Client: What is the target?

Consultant: It is bacterial TsaB, the dimerization subunit of the tRNA threonylcarbamoyltransferase complex. The site is a mostly helical surface with adjoining loops, mixing hydrophobic and charged side chains.

Client: The binder is a 92-residue minibinder, and these are the sequences.

Target: MFLFINTSENKKLTAALVSDKRAVLDKINLEINQNHSEKLLPAVEKILKRNKIVLKDLAGVGVAAGPGSFTGVRVGVAATNALGFALDIPVVGVKCEKGKNLIREAFGNFEAGKFSRPAMPVYKI

Starting binder: MERRFEFDGLEITLDELKEMIQAYVEMVEAEAAGKKATYTFKGRTYKSAEEAAKALRKAMLAILETGTPKEIARFLAEFAAYYERIVAALQQ

This is the structural model for those sequences.
């Protein structure tokens, strides 16, 4: 199982599960008001629980690394790095670009062994 | 009163977890400099950064799996503050 996190938008939070066969098995989209830090891990817990898996079943974590919401990207990257370290699993950051399928790119990089620790945020000035 | 999280037969608070993170970072930095470091926590001695990392991972999982949203947010902020040092030390 591969977990994807997107907190790059000020008013939206996404958590998704991807199978080893590239299928998005489940996705949660939350409307939020820049409270990413308090909403993210509850959303992850919810998506794991409703799919009857636990954190230790994760083989990798991907994150939208920005550019985007300064606070949001930072929270998502921090959570992904903490999960990757705690679980001793690969992490993948992907750059946000218009029209890009971030989940597909993150999982593609994970499968190809193109991952890093830590995931590093991408900011626009 | 401080919330306690159980891991590996121990109980820790968030303040104690912060201390474990800091000790782990210092051990990683010491080993990167060619030195040995040890860390003793509640009667257990960790003789390498690798041994400390195993305990730290279990403690972090206990927080991530059982913490309230606010406890987890505090933990993530504290971990993030040290994480750049961990990466820098491991990349030497």
């Amino acid at each position: 199982m591969f977990l994807f996190i997107n907190t790059s938008e000020n008013k939206k939070l996404t958590a998704a599960l991807v199978s080893d066969k590239r299928a998005v098995l489940d996705k949660i989209n939350l409307e939020i008001n820049q409270n990413h830090s308090e909403k993210l891990l509850p959303a992850v817990e919810k998506i794991l629980k409703r799919n009857k898996i636990v954190l230790k079943d994760l083989a990798g974590v991907g994150v939208a690394a920005g550019p985007g919401s300064f606070t949001g990207v930072r929270v998502g990257v921090a959570a992904t790095n903490a999960l990757g370290f705690a679980l001793d699993i690969p992490v993948v950051g992907v750059k946000c670009e218009k029209g890009k399928n971030l989940i597909r790119e993150a999982f593609g990089n994970f499968e190809a062994g193109k991952f890093s620790r830590p995931a590093m945020p991408v900011y626009k000035i | 009163m401080e919330r306690r999280f159980e891991f590996d037969g121990l109980e820790i608070t968030l303040d104690e977890l912060k201390e474990m993170i800091q000790a782990y970072v210092e051990m990683v930095e010491a080993e990167a400099a060619g030195k040995k470091a040890t860390y003793t926590f509640k009667g257990r001695t960790y003789k390498s950064a690798e041994e400390a990392a195993k305990a730290l991972r279990k403690a972090m999982l206990a927080i991530l799996e059982t913490g309230t949203p606010k406890e987890i947010a505090r933990f993530l902020a504290e971990f993030a503050a040290y994480y750049e040092r961990i990466v820098a030390a491991l990349q030497q």

Consultant: Every structure and effect we discuss comes from a prediction model, with no binding measurements behind it. Each mutant is compared with the parent sequence, meaning the best design so far.

Client: What does K70R do in the binder's third helix?

Consultant: Predicted binding is about the same, so the parent sequence stays. K70 only grazes the target's E38, and arginine keeps the positive charge without making any lasting contact.

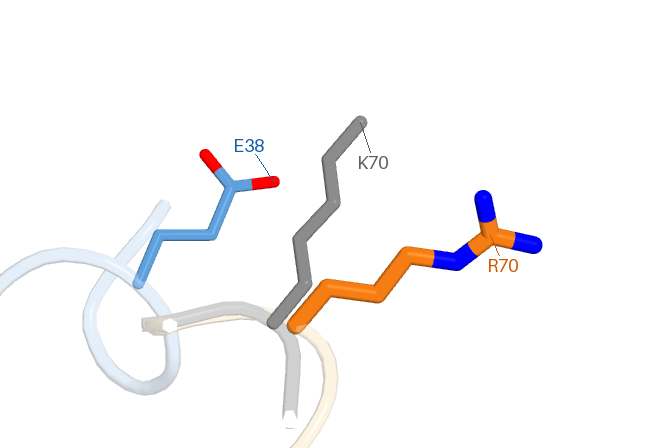
K70R beside the target's E38, with the old side chain in gray, the new one in orange and target residues in blue. Throughout, dashed lines are the polar contacts of just the one model drawn; the discussion ignores those that don't recur across predictions.

Client: And F7Y, in the first strand?

Consultant: It is predicted to bind more tightly and becomes the parent sequence. Neither ring has a steady contact with the target, so the interface doesn't explain the gain.

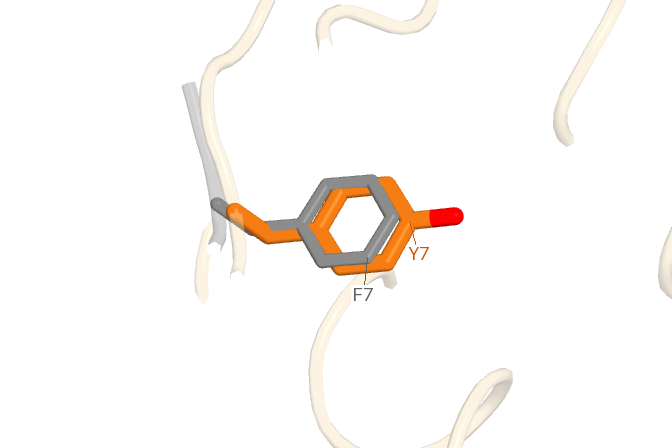
F7Y, with no target residue near enough to be drawn.

Client: What about Y83F, in helix 3?

Consultant: That is expected to hurt, and Y83 stays. Both rings rest against the target's N81, but only tyrosine hydrogen-bonds to the backbone of the target's A119. The missing hydroxyl probably accounts for the loss.

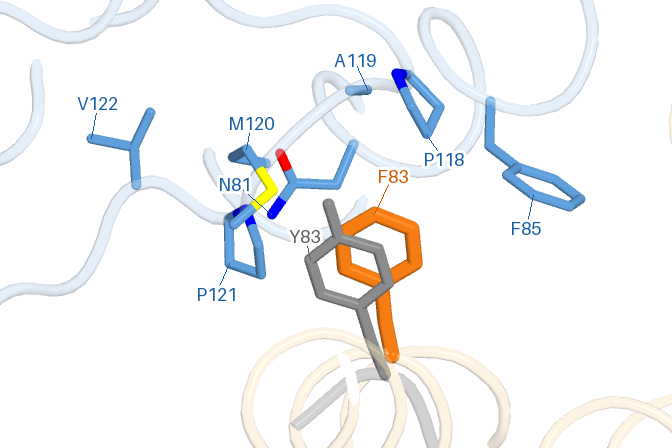
Y83F with the target's N81, F85 and residues P118 through V122.

Client: How do L56R and L61V fare together in helix 2?

Consultant: They are predicted to diminish binding sharply and are dropped. In the parent sequence, the binder's L56 lies against the target's F85, and L61 against the target's K56 and L87. The mutant cannot be placed reliably on the target. A charge beside an aromatic patch and a shorter side chain could both be costly, but their effects can't be separated.

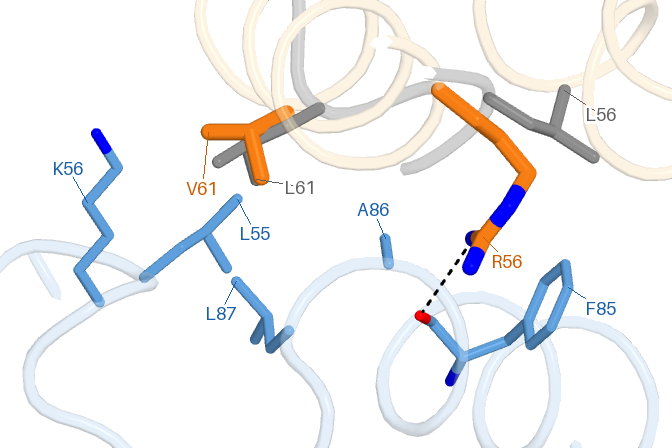
L56R and L61V near the target's L55, K56, F85, A86 and L87.

Client: What about R57Y with E65K, in the same helix?

Consultant: This mutant is predicted to bind far more weakly, so neither mutation is kept. R57 packs against the target's F85, A86 and D88, hydrogen-bonds to the F85 backbone and forms a salt bridge with D88. E65 just brushes the target's L55 and K56. The mutant's position is too uncertain to read new contacts, but tyrosine cannot form that salt bridge, and K65 might repel K56. Either could contribute.

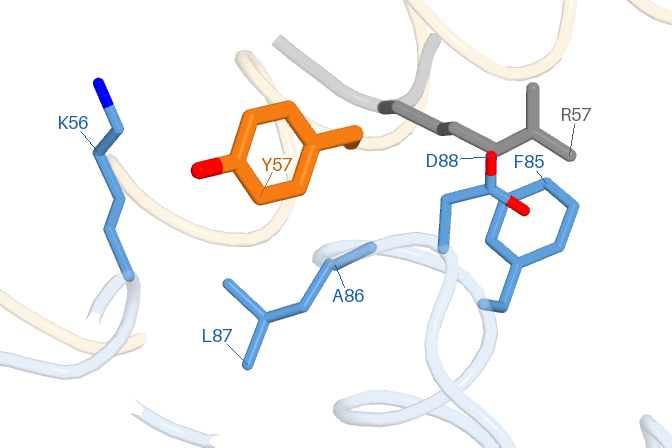
R57Y with the target's K56, F85, A86, L87 and D88.

Client: And L61Y alone?

Consultant: Binding is predicted to weaken, and leucine stays. Tyrosine retains the contacts with the target's K56 and L87 and adds L55, while the binder's P69 gains the target's E38. Those extra contacts don't explain a loss, though the ring may be too bulky here.

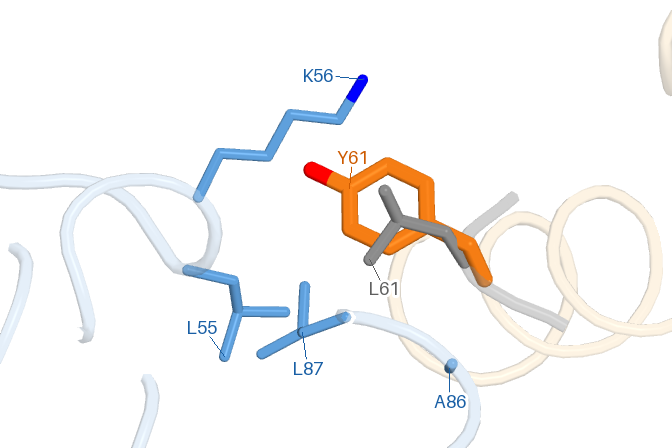
L61Y among the target's L55, K56, A86 and L87.

Client: What does E84N do in helix 3?

Consultant: It leaves predicted binding essentially unchanged and isn't adopted. Neither side chain holds a contact with the target, which may be why removing the charge matters so little.

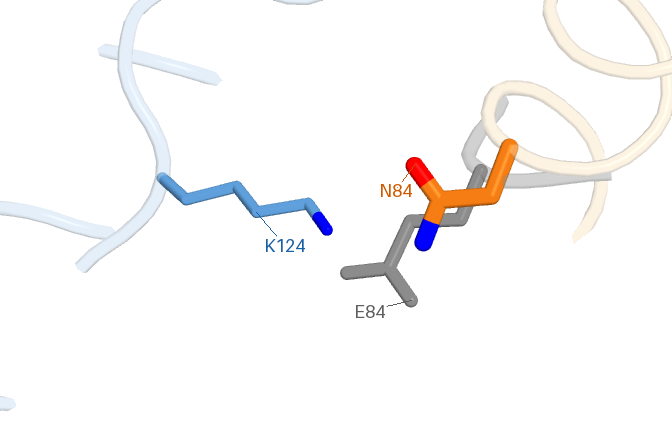
E84N and the target's K124.

Client: How about P69R?

Consultant: It is expected to hurt, so the parent sequence stands. Both residues sit against the target's P42, and arginine adds a salt bridge to the target's E45, so the contacts alone don't account for the result. Proline's rigidity may suit this early part of helix 3, and an exposed salt bridge often contributes little.

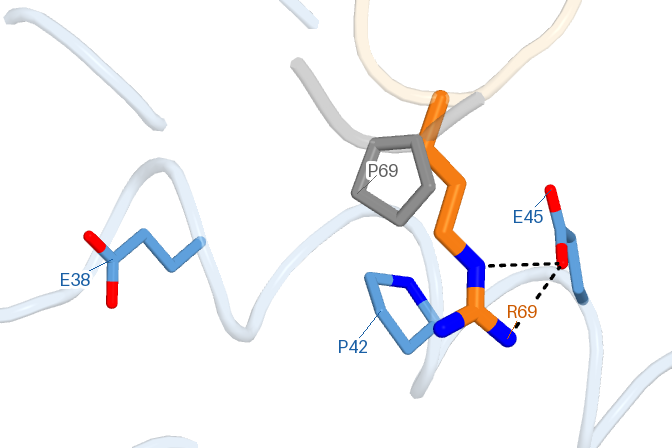
P69R with the target's E38, P42 and E45.

Client: What happens with L56W, M60S, I72W and F79L together?

Consultant: Predicted binding is much weaker, and all are discarded. The binder's L56, M60 and F79 meet the target's F85; M60 and F79 also reach A82, and M60 reaches A86. The binder's I72 rests on the target's L41. No dependable arrangement emerges for the mutant. Enlarging some side chains while shrinking others plausibly spoils the hydrophobic fit, though no single mutation can be blamed.

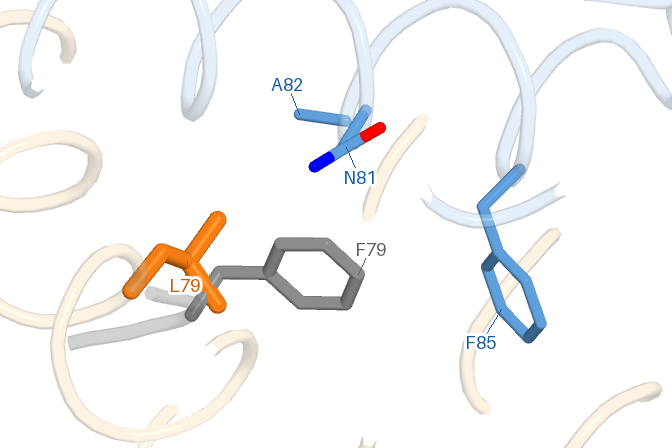
F79L beside the target's N81, A82 and F85.

Client: And Y24N, in helix 1?

Consultant: It is predicted to diminish binding, and Y24 remains. Tyrosine packs against the target's F85, whereas the small, polar asparagine hardly reaches it. The binder's P69 picks up the target's E38, but that apparently doesn't make up for the lost aromatic contact.

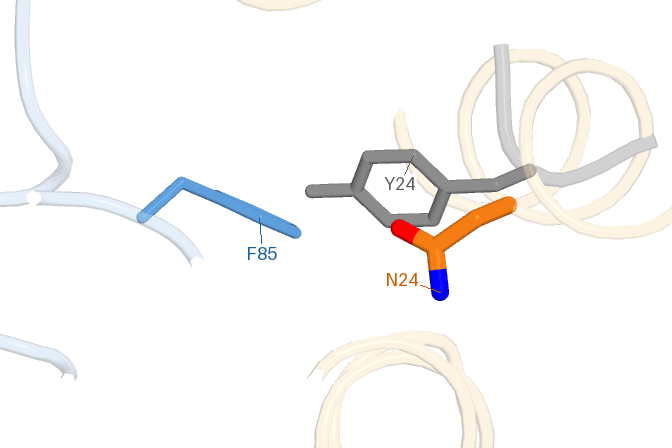
Y24N next to the target's F85.

Client: What about I72Q with A80D, in helix 3?

Consultant: The pair is predicted to boost binding, and both enter the parent sequence. Q72 keeps isoleucine's contact with the target's L41. A80 only skims the target's A78, while D80 packs against it and forms a salt bridge with the target's R74. That charge pairing is a plausible reason, although neither mutation is tested alone.

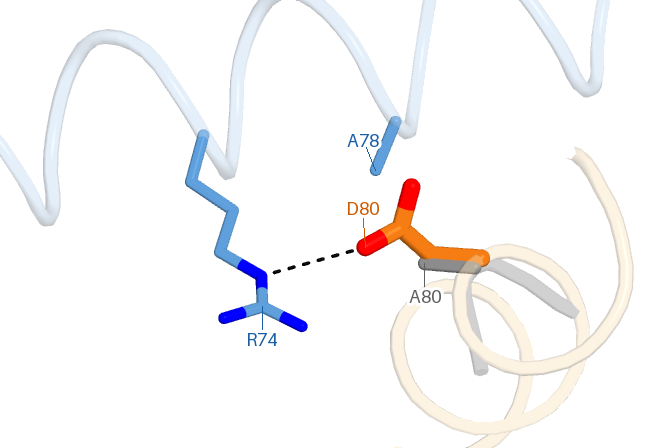
A80D with the target's R74 and A78.

Client: How does the combination of A53L, R57V, K70E and Y83E do?

Consultant: It is expected to hurt badly and isn't carried forward. In the parent sequence, A53 lightly touches the target's F85, R57 grips F85, A86 and D88, K70 lies against E38, and Y83 against N81 and P118. The mutant has no trustworthy placement. It gives up the D88 salt bridge and an aromatic ring, and could put like charges together at E38, so several causes are possible.

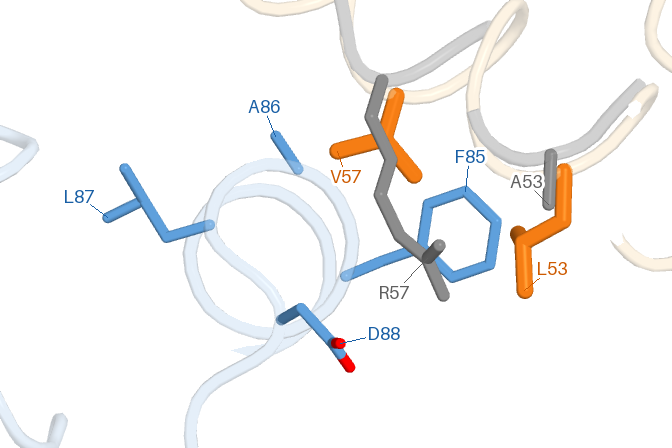
R57V and A53L, with the mutant overlaid on the earlier design's pose, near the target's F85, A86, L87 and D88.

Client: And Y83R by itself?

Consultant: This mutant is predicted to bind more weakly, so tyrosine stays. Arginine trades the target's N81 and P118 for P121 and brings its positive charge near the target's R74. The binder's F75 and F79 gain contacts with the target's A82 and N81, respectively, but repulsion and the loss of tyrosine's fit probably outweigh them.

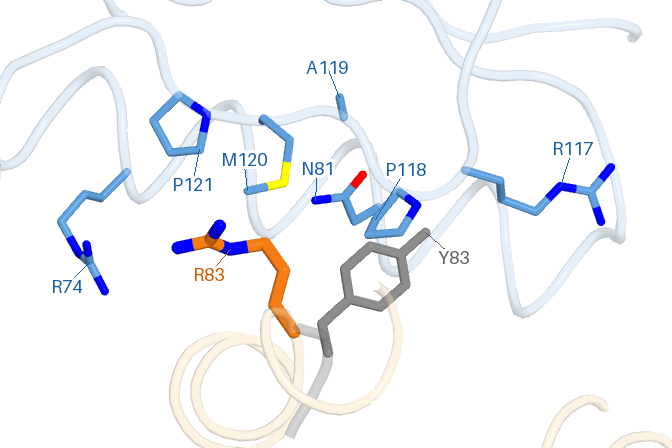
Y83R with the target's R74, N81 and residues R117 through P121.

Client: What about R3K, in a loop, with L76M, in helix 3?

Consultant: Together they are predicted to diminish binding, and both are left out. Position 3 has no steady target contact with either residue, and M76 meets the target's L41 and A79 just as leucine does. The contacts offer no explanation.

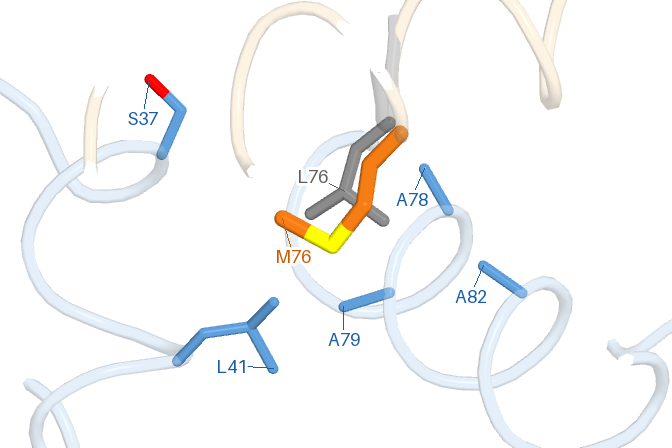
L76M among the target's S37, L41, A78, A79 and A82.

Client: And L56F with P69V?

Consultant: Weaker binding is predicted, so the parent sequence is retained. F56 still meets the target's F85, and V69 still meets E38 and P42, but the binder's A73 loses the target's S37. Helix 3 may shift a little. That would fit a preference for proline, as with P69R, although L56F could also be responsible.

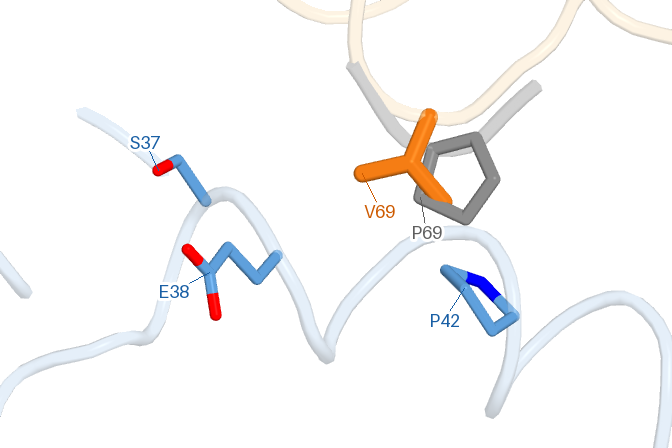
P69V beside the target's S37, E38 and P42.

Client: What does Q91E do, near the binder's C-terminus?

Consultant: It is expected to make little difference and isn't kept. Glutamine has no lasting target contact, while glutamate touches the target's M120. A charged side chain probably gains little from a hydrophobic neighbor at the edge of the site.

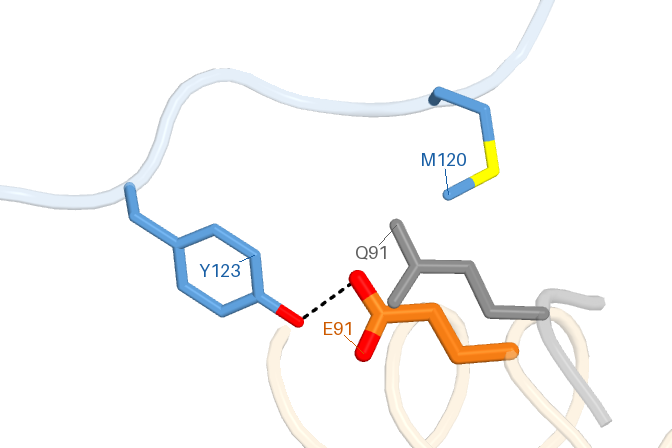
Q91E with the target's M120 and Y123.

Client: What about D15S, L17A, L61I and L76V together?

Consultant: This mutant is predicted to bind more tightly and becomes the parent sequence. Positions 15 and 17, in helix 1, make no steady target contact before or after. L61 in this parent touches the target's A86 and L87, and I61 adds K56. V76 keeps the target's A79 and exchanges L41 for A78. Compact, branched side chains may fit these spots well, but the credit belongs to the set.

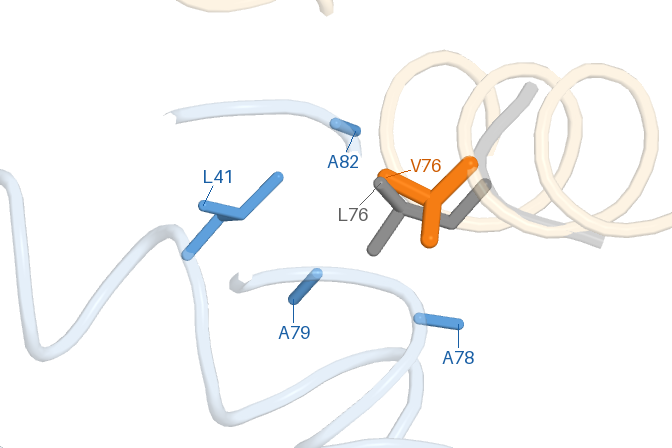
L76V with the target's L41, A78, A79 and A82.

Client: Which design is best overall?

Consultant: The one carrying F7Y, D15S, L17A, L61I, I72Q, L76V and A80D. It is predicted to bind far more tightly than the starting binder, with a confidently modelled interface.

Final binder: MERRFEYDGLEITLSEAKEMIQAYVEMVEAEAAGKKATYTFKGRTYKSAEEAAKALRKAMIAILETGTPKEQARFVAEFDAYYERIVAALQQ

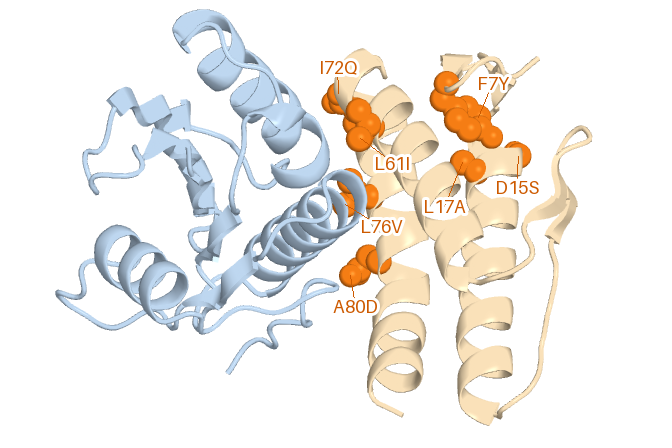
The whole final complex, with the target in pale blue, the binder in pale orange and the side chains that differ from the start as orange spheres.

Client: So what does this target want from a binder?

Consultant: The predictions favor hydrophobic cover around the target's F85, supplied by the binder's Y24, L56, M60 and F79. Of these, only Y24 is tested alone, and its ring is preferred to a small polar group. Nearby, they favor an aliphatic residue at binder position 61, leucine or isoleucine, against the target's A86 and L87.

Charge pairs flank that patch, with the binder's R57 meeting the target's D88 and the binder's D80 meeting the target's R74, though the support for both comes from combined mutations. Binder position 83 favors tyrosine, whose ring lies against the target's N81 and P118 and whose hydroxyl can reach the A119 backbone. Earlier in helix 3, the best design sets P69 against the target's E38 and P42, Q72 against L41, and a small V76 against A78 and A79.

The predictions argue against a positive charge near the target's R74, tyrosine at binder position 61, replacing P69, and changing several residues around the target's F85 at once. An added contact or salt bridge does not by itself mean tighter predicted binding.